Design review of a minibinder against the transcriptional repressor SdpR

Target sequence, SdpR: MDKAYSKHIAVFKAISDETRLKILDILSCGEMCACDILEEFSISQSTLSYHMKILSECGLVNATRDGAWMRYTLNRETIDDTMSFLKATTSDKEDCVCKKYRGGC

Starting binder, 88 residues: SKEEEFEEAKENLKEAIENYVADPSKENAERLREAMERMAEKFMEVAIYKINSEIDRLIVEILELIAEGKDPEKIRKLVYELLEEMAQ

Predicted starting complex, target first:
Amino acid sequence: MDKAYSKHIAVFKAISDETRLKILDILSCGEMCACDILEEFSISQSTLSYHMKILSECGLVNATRDGAWMRYTLNRETIDDTMSFLKATTSDKEDCVCKKYRGGC
Amino acid sequence: SKEEEFEEAKENLKEAIENYVADPSKENAERLREAMERMAEKFMEVAIYKINSEIDRLIVEILELIAEGKDPEKIRKLVYELLEEMAQ
């Protein structure tokens, strides 16, 4: 898979989950600790940890340890980059992807 | 290497689930939970682009069942299904 596509695919896959979208929505208000996020969902700490690892590995969330708890902030640059990628990919352009794979459209 | 760490994490998960099924104590449940978390972490380090809705569903269902302390045989079935999904 093309590295440019695979980076953005990771972001799209990360946001293709209702719980993860709700987490991002909550983080838009500012930094939160895992305990505050857990109050908003009926899930185990391990399940939250899994979701946050996905969000952090694709770059959507910054995670820092604060004692026994993790603290999370939204990384807006990552979403901006992926939004720009989607816009460019779906825009009218002379160099369409079919030319890359089949020699022309 | 990260690929070797992922393979080791998968083997550790297999050991943890079999120990849990044989003896579903709180200690073995904690070991299983830790093995699941480590395996998921190592998977994301080598193959985050392979995450899909089925892998998500399996991981979440396994973690919630471990937290509930129920259905060791179902957890084992789901763990092996998860490992199969990750191997494609």
């Amino acid at each position: 898979m093309d590295k440019a596509y695979s980076k953005h695919i990771a972001v799209f896959k990360a946001i293709s989950d209702e719980t993860r979208l709700k987490i991002l929505d909550i983080l838009s208000c500012g930094e939160m600790c895992a305990c505050d996020i857990l109050e908003e969902f009926s899930i185990s700490q391990s399940t939250l940890s899994y979701h946050m690892k996905i969000l952090s590995e694709c770059g959507l969330v910054n995670a820092t340890r604060d004692g026994a708890w993790m603290r999370y902030t939204l990384n807006r640059e990552t979403i901006d980059d992926t939004m720009s990628f989607l816009k460019a990919t779906t825009s009218d352009k002379e160099d369409c992807v079919c030319k890359k794979y089949r020699g022309g459209c | 290497s990260k690929e070797e760490e992922f393979e080791e994490a998968k083997e550790n998960l297999k050991e943890a689930i079999e120990n849990y099924v044989a003896d579903p104590s709180k200690e073995n449940a904690e070991r299983l939970r830790e093995a699941m978390e480590r395996m998921a972490e190592k998977f994301m380090e080598v193959a985050i682009y392979k995450i899909n809705s089925e892998i998500d569903r399996l991981i979440v269902e396994i973690l919630e069942l471990i937290a509930e302390g129920k259905d060791p045989e179902k957890i084992r079935k789901l763990v092996y299904e998860l490992l199969e999904e990750m191997a494609q």

The site on SdpR was largely helical. Target Y50 and I54 offered nonpolar surface, with the hydroxyl groups of S44, S46 and T47 to one side and the charges of K13, D17, R20, K53 and E57 nearby. The binder met it with helix 2, helix 3 and the loop between them. All structures and effects on binding described here came from computation, not experiment. Each mutant was compared with the parent sequence, meaning the best design at that point, and all mutations were in the binder.

I55→W enlarged a helix 3 residue that had no consistent contact with the target. The predicted stability of the complex was essentially unchanged. The tryptophan only grazed target Y50, and although binder I51 gained contact with target K13, the large ring probably buried little extra surface.

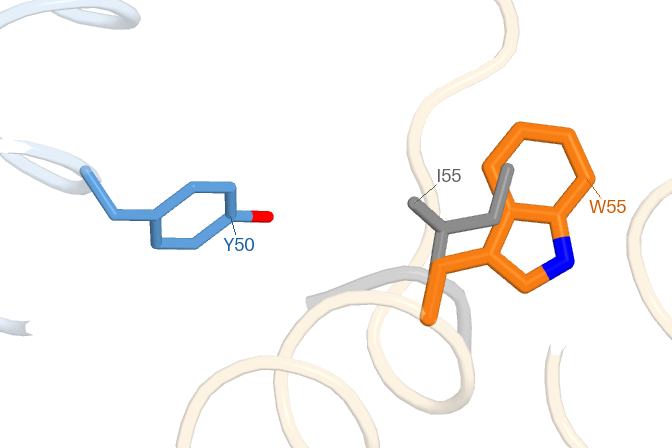
I55→W beside target Y50, with the old side chain in gray, the new one in orange and target residues in blue. Dashes in these pictures mark polar contacts in a single prediction; the description keeps to bonds found in a majority of the models.

R33→E + E37→D altered two helix 2 residues that met target S46, the arginine through packing and the glutamate through a hydrogen bond. The pair was predicted to be roughly neutral. E33 now only brushed target S46, and D37 lay marginally against target K53, which suggested that neither original contact contributed much.

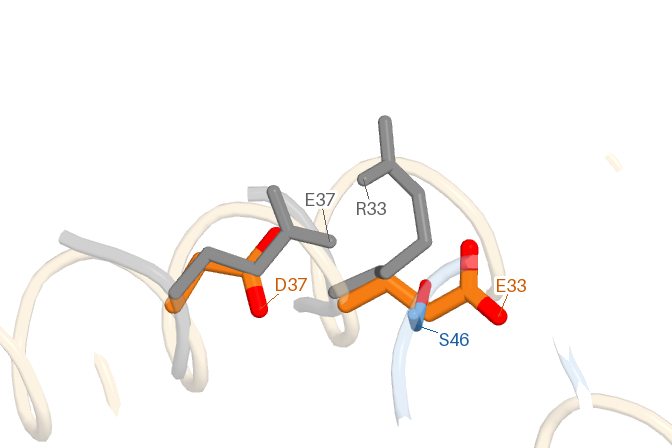
R33→E + E37→D, shown with target S46.

A67→N put an amide on helix 3 where alanine had just reached target S44. It was predicted neither to stabilize nor to destabilize the complex appreciably. The asparagine rested more fully against that serine, so closer contact alone seemed to be worth little.

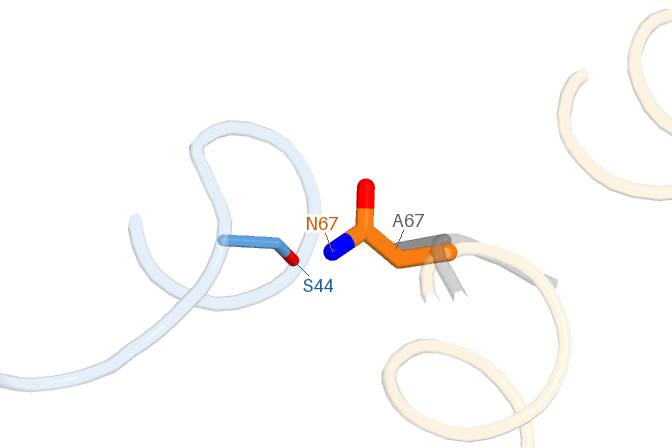
A67→N next to target S44.

D56→V replaced a helix 3 aspartate that formed a salt bridge with target R20 and a hydrogen bond with target Y50, while lying near the like charge of target D17. This was predicted to destabilize the complex greatly, and the mutant could not be placed reliably. Valine can make neither polar interaction, a loss that apparently outweighed any relief from repulsion.

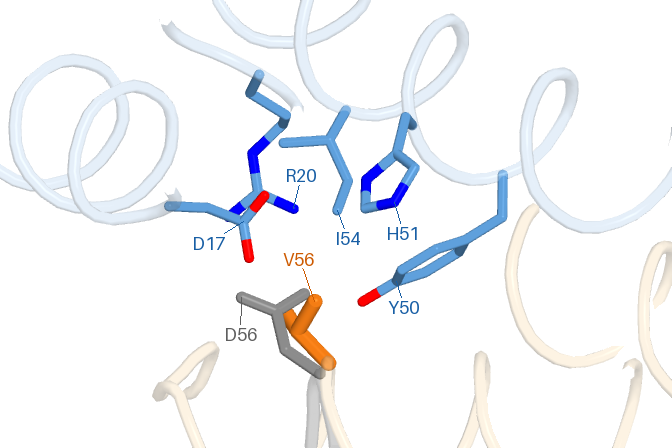
D56→V laid onto the parent's pose, with target D17, R20, Y50, H51 and I54.

D56→I + V60→Y changed the same aspartate along with a helix 3 valine that lay against target T47 and Y50. Severe destabilization was predicted, with no dependable bound arrangement. Losing the carboxylate could have been enough, given D56→V, so any crowding by the tyrosine could not be judged separately.

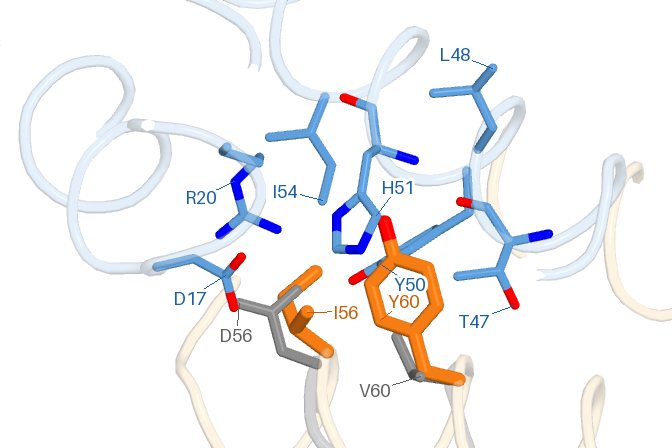
D56→I + V60→Y laid onto the parent's pose, with target residues including R20, T47 and Y50.

In E37→F + I51→Q, the glutamate had hydrogen-bonded to target S46, while the loop isoleucine had touched target I54 and made a backbone hydrogen bond to target K13. The modelled complex was about as stable as before. F37 lay across target S46, S49 and Y50, and Q51 leaned on target K13 and kept the backbone bond, which needs no particular side chain. Binder I48, Y49 and L63 gained contacts while M44 lost target I54, so gains and losses may have cancelled.

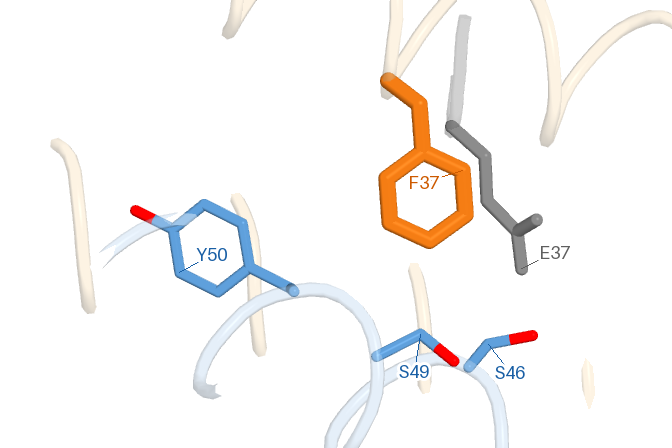
E37→F with target S46, S49 and Y50.

M44→E introduced a charge on helix 2 where methionine had nestled against target Y50, K53 and I54. The mutation was predicted to destabilize the complex strongly. E44 formed a salt bridge with target K13 instead, the backbone bonds to that lysine moved from binder Y49 and I51 to A47 and I48, and E37 lost its bond to target S46. The new ion pair was probably a poor exchange for nonpolar packing.

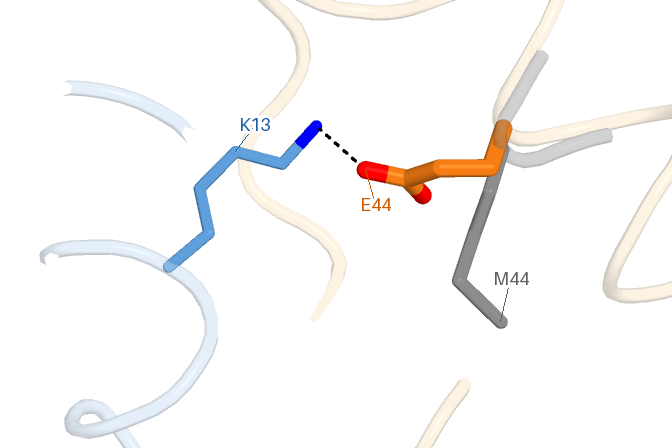
M44→E with target K13, the parent binder laid onto the mutant's pose.

M44→Y + E64→N swapped that methionine for an aromatic residue and shortened a helix 3 glutamate, which had touched target I43 and hydrogen-bonded to target T47 and to both the side chain and backbone of target S44. The prediction was a large destabilization, with no trustworthy binding geometry. The ring may have fitted badly and the asparagine may have fallen short of its partners, but the two effects were not separated.

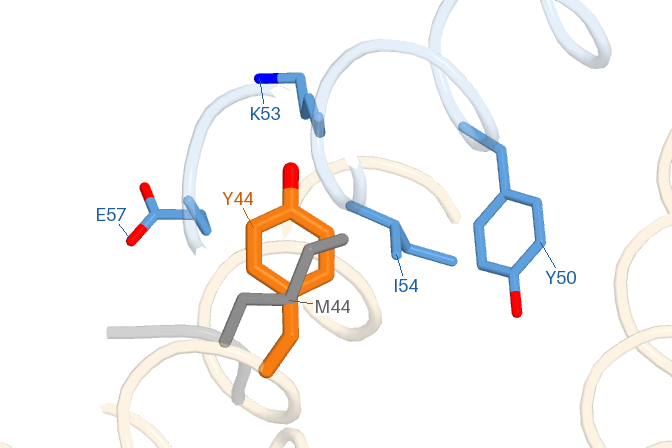
M44→Y with target Y50, K53, I54 and E57.

I48→H changed a loop residue that rested on target E57. It was predicted to destabilize the complex. The histidine found no lasting contact, and binder M44 lost its hold on target I54, suggesting that the isoleucine had also supported the neighboring nonpolar packing.

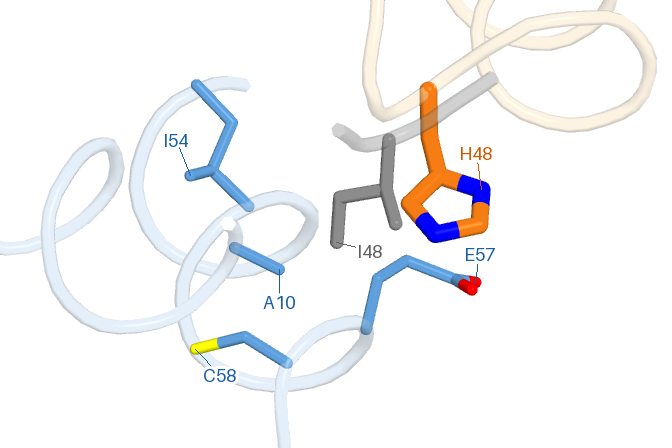
I48→H with target A10, I54, E57 and C58.

M44→H, on its own, placed an imidazole where methionine had met target Y50, K53 and I54. The complex was predicted to be heavily destabilized, and no reliable placement emerged. A rigid, polar ring was presumably a poor substitute for a nonpolar chain that could fit among those residues.

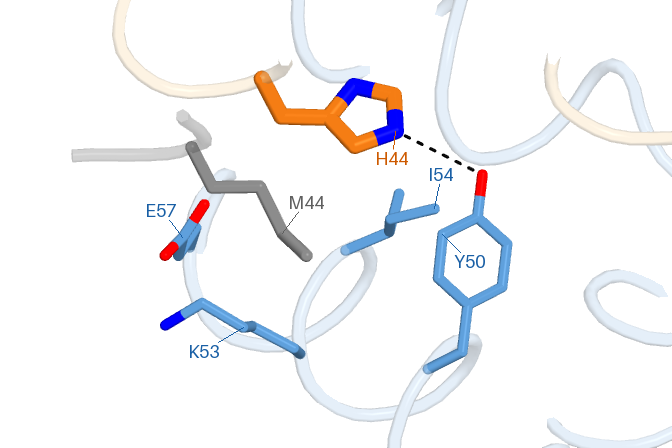
M44→H with target Y50, K53, I54 and E57.

E41→D + L63→K shortened a helix 2 glutamate that had skimmed target K53 and put a charge in place of the helix 3 leucine lying against target S46. Together they were predicted to destabilize the complex sharply, leaving its geometry uncertain. Partly burying a lysine was one plausible cost, although the shorter acid could also have contributed.

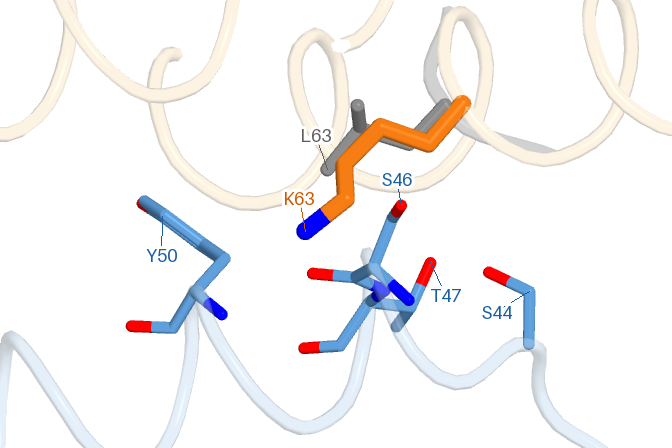
L63→K laid onto the parent's pose, with target S44, S46, T47 and Y50.

I48→N + I51→A removed both loop isoleucines, the first in contact with target E57 and the second with target I54 and, through the backbone, K13. This mutant was predicted to form a less stable complex. N48 had no persistent partner, A51 scarcely reached target K13, and binder M44 again parted from target I54. The resemblance to I48→H pointed to a need for nonpolar bulk in the loop.

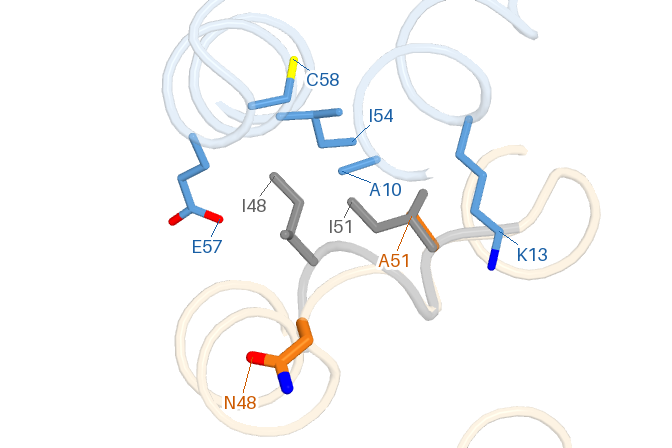
I48→N + I51→A with target A10, K13, I54, E57 and C58.

I48→F + E64→V enlarged the loop residue beside target E57 and removed the glutamate that hydrogen-bonded to target S44 and T47. The combination was predicted to destabilize the complex. F48 spread over target A10, I54, E57 and C58, but V64 made only glancing contact with target T47, and binder V60 lost its packing there. The missing hydrogen bonds were the likelier cause, although the phenylalanine was never tested alone.

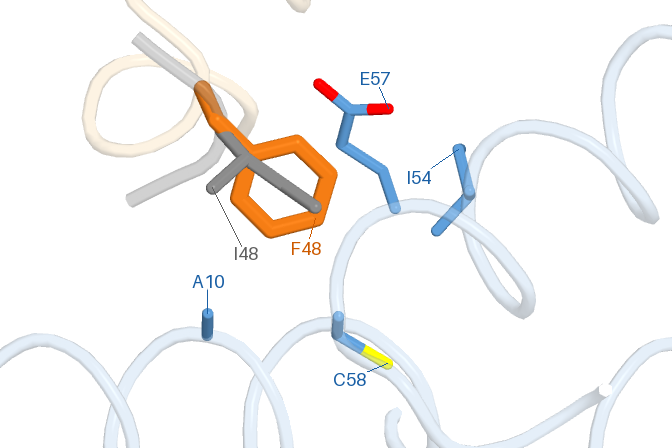
I48→F with target A10, I54, E57 and C58.

I59→V + A67→E, both on helix 3, trimmed an isoleucine lying against target Y50 and lengthened the alanine at the edge of target S44. The pair was predicted to stabilize the complex greatly, and this mutant replaced the starting design as the parent sequence. V59 still met target Y50, and E67 settled against target S44. Asparagine had made that same contact without benefit, so the contacts did not explain the gain. An easier fit around the tyrosine or the added negative charge may have helped, but neither mutation could be credited alone.

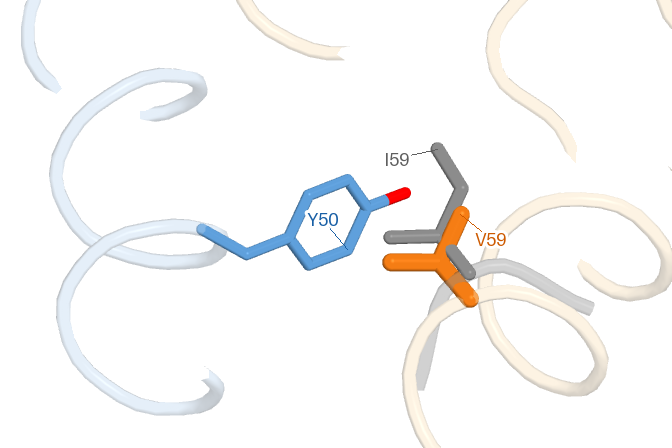
I59→V beside target Y50.

M44→I put a branched aliphatic residue in place of the methionine contacting target Y50, K53 and I54. It was predicted to stabilize the complex and was carried forward in the parent sequence with V59 and E67. I44 kept those partners and reached target E57. Binder E45 packed against target K53 and took over a salt bridge that E41 had made in the parent, E37 replaced R33 in packing against target S46, and Y49 lost its backbone bond to target K13. Unlike glutamate, histidine or tyrosine, isoleucine is compact and wholly nonpolar, and it may also have cost less to immobilize than methionine.

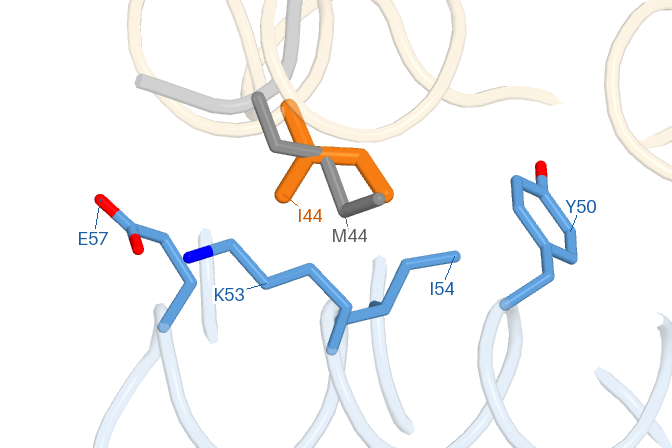
M44→I with target Y50, K53, I54 and E57.

V60→A + L63→M changed the helix 3 residues that covered target T47 and S46, respectively. A major destabilization was predicted, and the binder had no well-defined position. Alanine may have left a gap that the more flexible methionine could not fill, though either mutation might have been responsible.

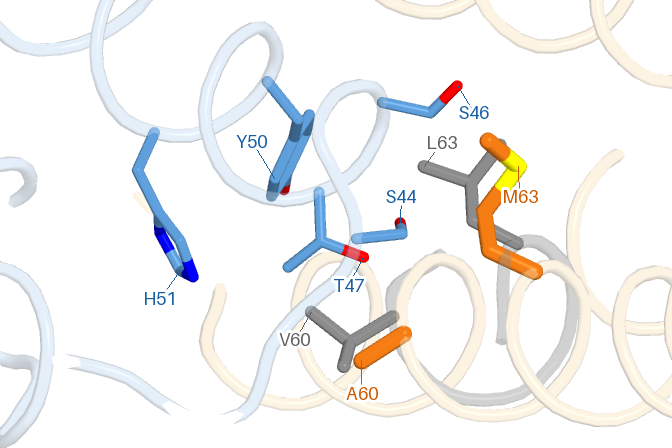
V60→A + L63→M laid onto the parent's pose, with target S44, S46, T47, Y50 and H51.

Y49→W enlarged a loop aromatic that was only in light contact with target I9 and K13. Predicted stability hardly moved, and the parent sequence was retained. The tryptophan lay against target M1, at a chain end that was probably too mobile to offer much support.

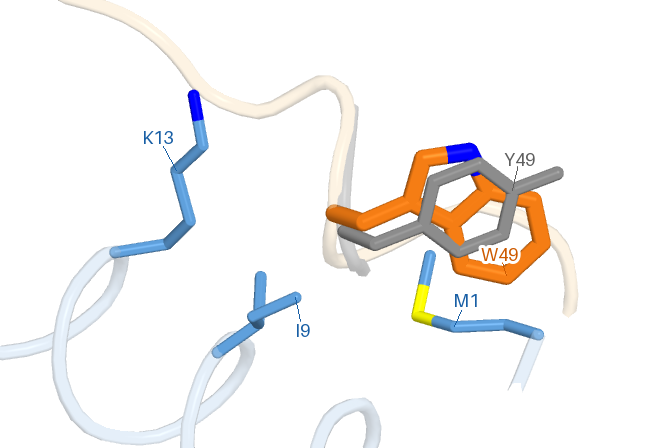
Y49→W with target M1, I9 and K13.

The best design overall carried M44→I + I59→V + A67→E. It was predicted to form a far more stable complex than the starting binder, and its interface was modelled with confidence.

Final binder: SKEEEFEEAKENLKEAIENYVADPSKENAERLREAMERMAEKFIEVAIYKINSEIDRLVVEILELIEEGKDPEKIRKLVYELLEEMAQ

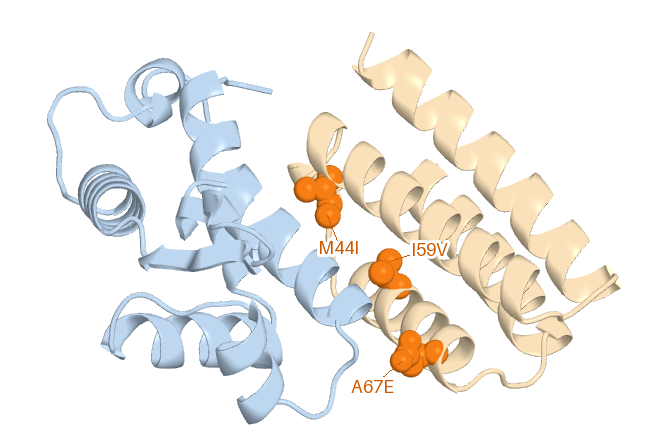
The whole final complex, with SdpR in pale blue, the binder in pale orange and the side chains that differ from the start as orange spheres.

The predictions favored a binder with aliphatic packing around target Y50 and I54, supported by acidic residues on helix 3. At binder position 44, isoleucine did best and methionine next, while every mutant with a charged or aromatic residue there fared much worse. Isoleucine was also favored at binder position 48, where it finally lay against target A10, I54, E57 and C58, and mutants with polar replacements lost ground. Binder D56 supplied a carboxylate for target R20 and Y50, and E64 supplied one for target S44 and T47, although the evidence for E64 came only from double mutants.

Along the rest of helix 3, the predictions favored V59 together with E67, and keeping the nonpolar V60 and L63, all on the evidence of paired mutations. Binder positions 33, 37, 49 and 55 tolerated the substitutions tried, as did position 51 when glutamine kept the backbone bond to target K13, but larger aromatics at 37, 49 and 55 brought no predicted benefit. The changes to avoid were removing the acids at 56 and 64, placing polar groups at 44 and 48, and probably shrinking or charging the side chains that covered target T47 and S46.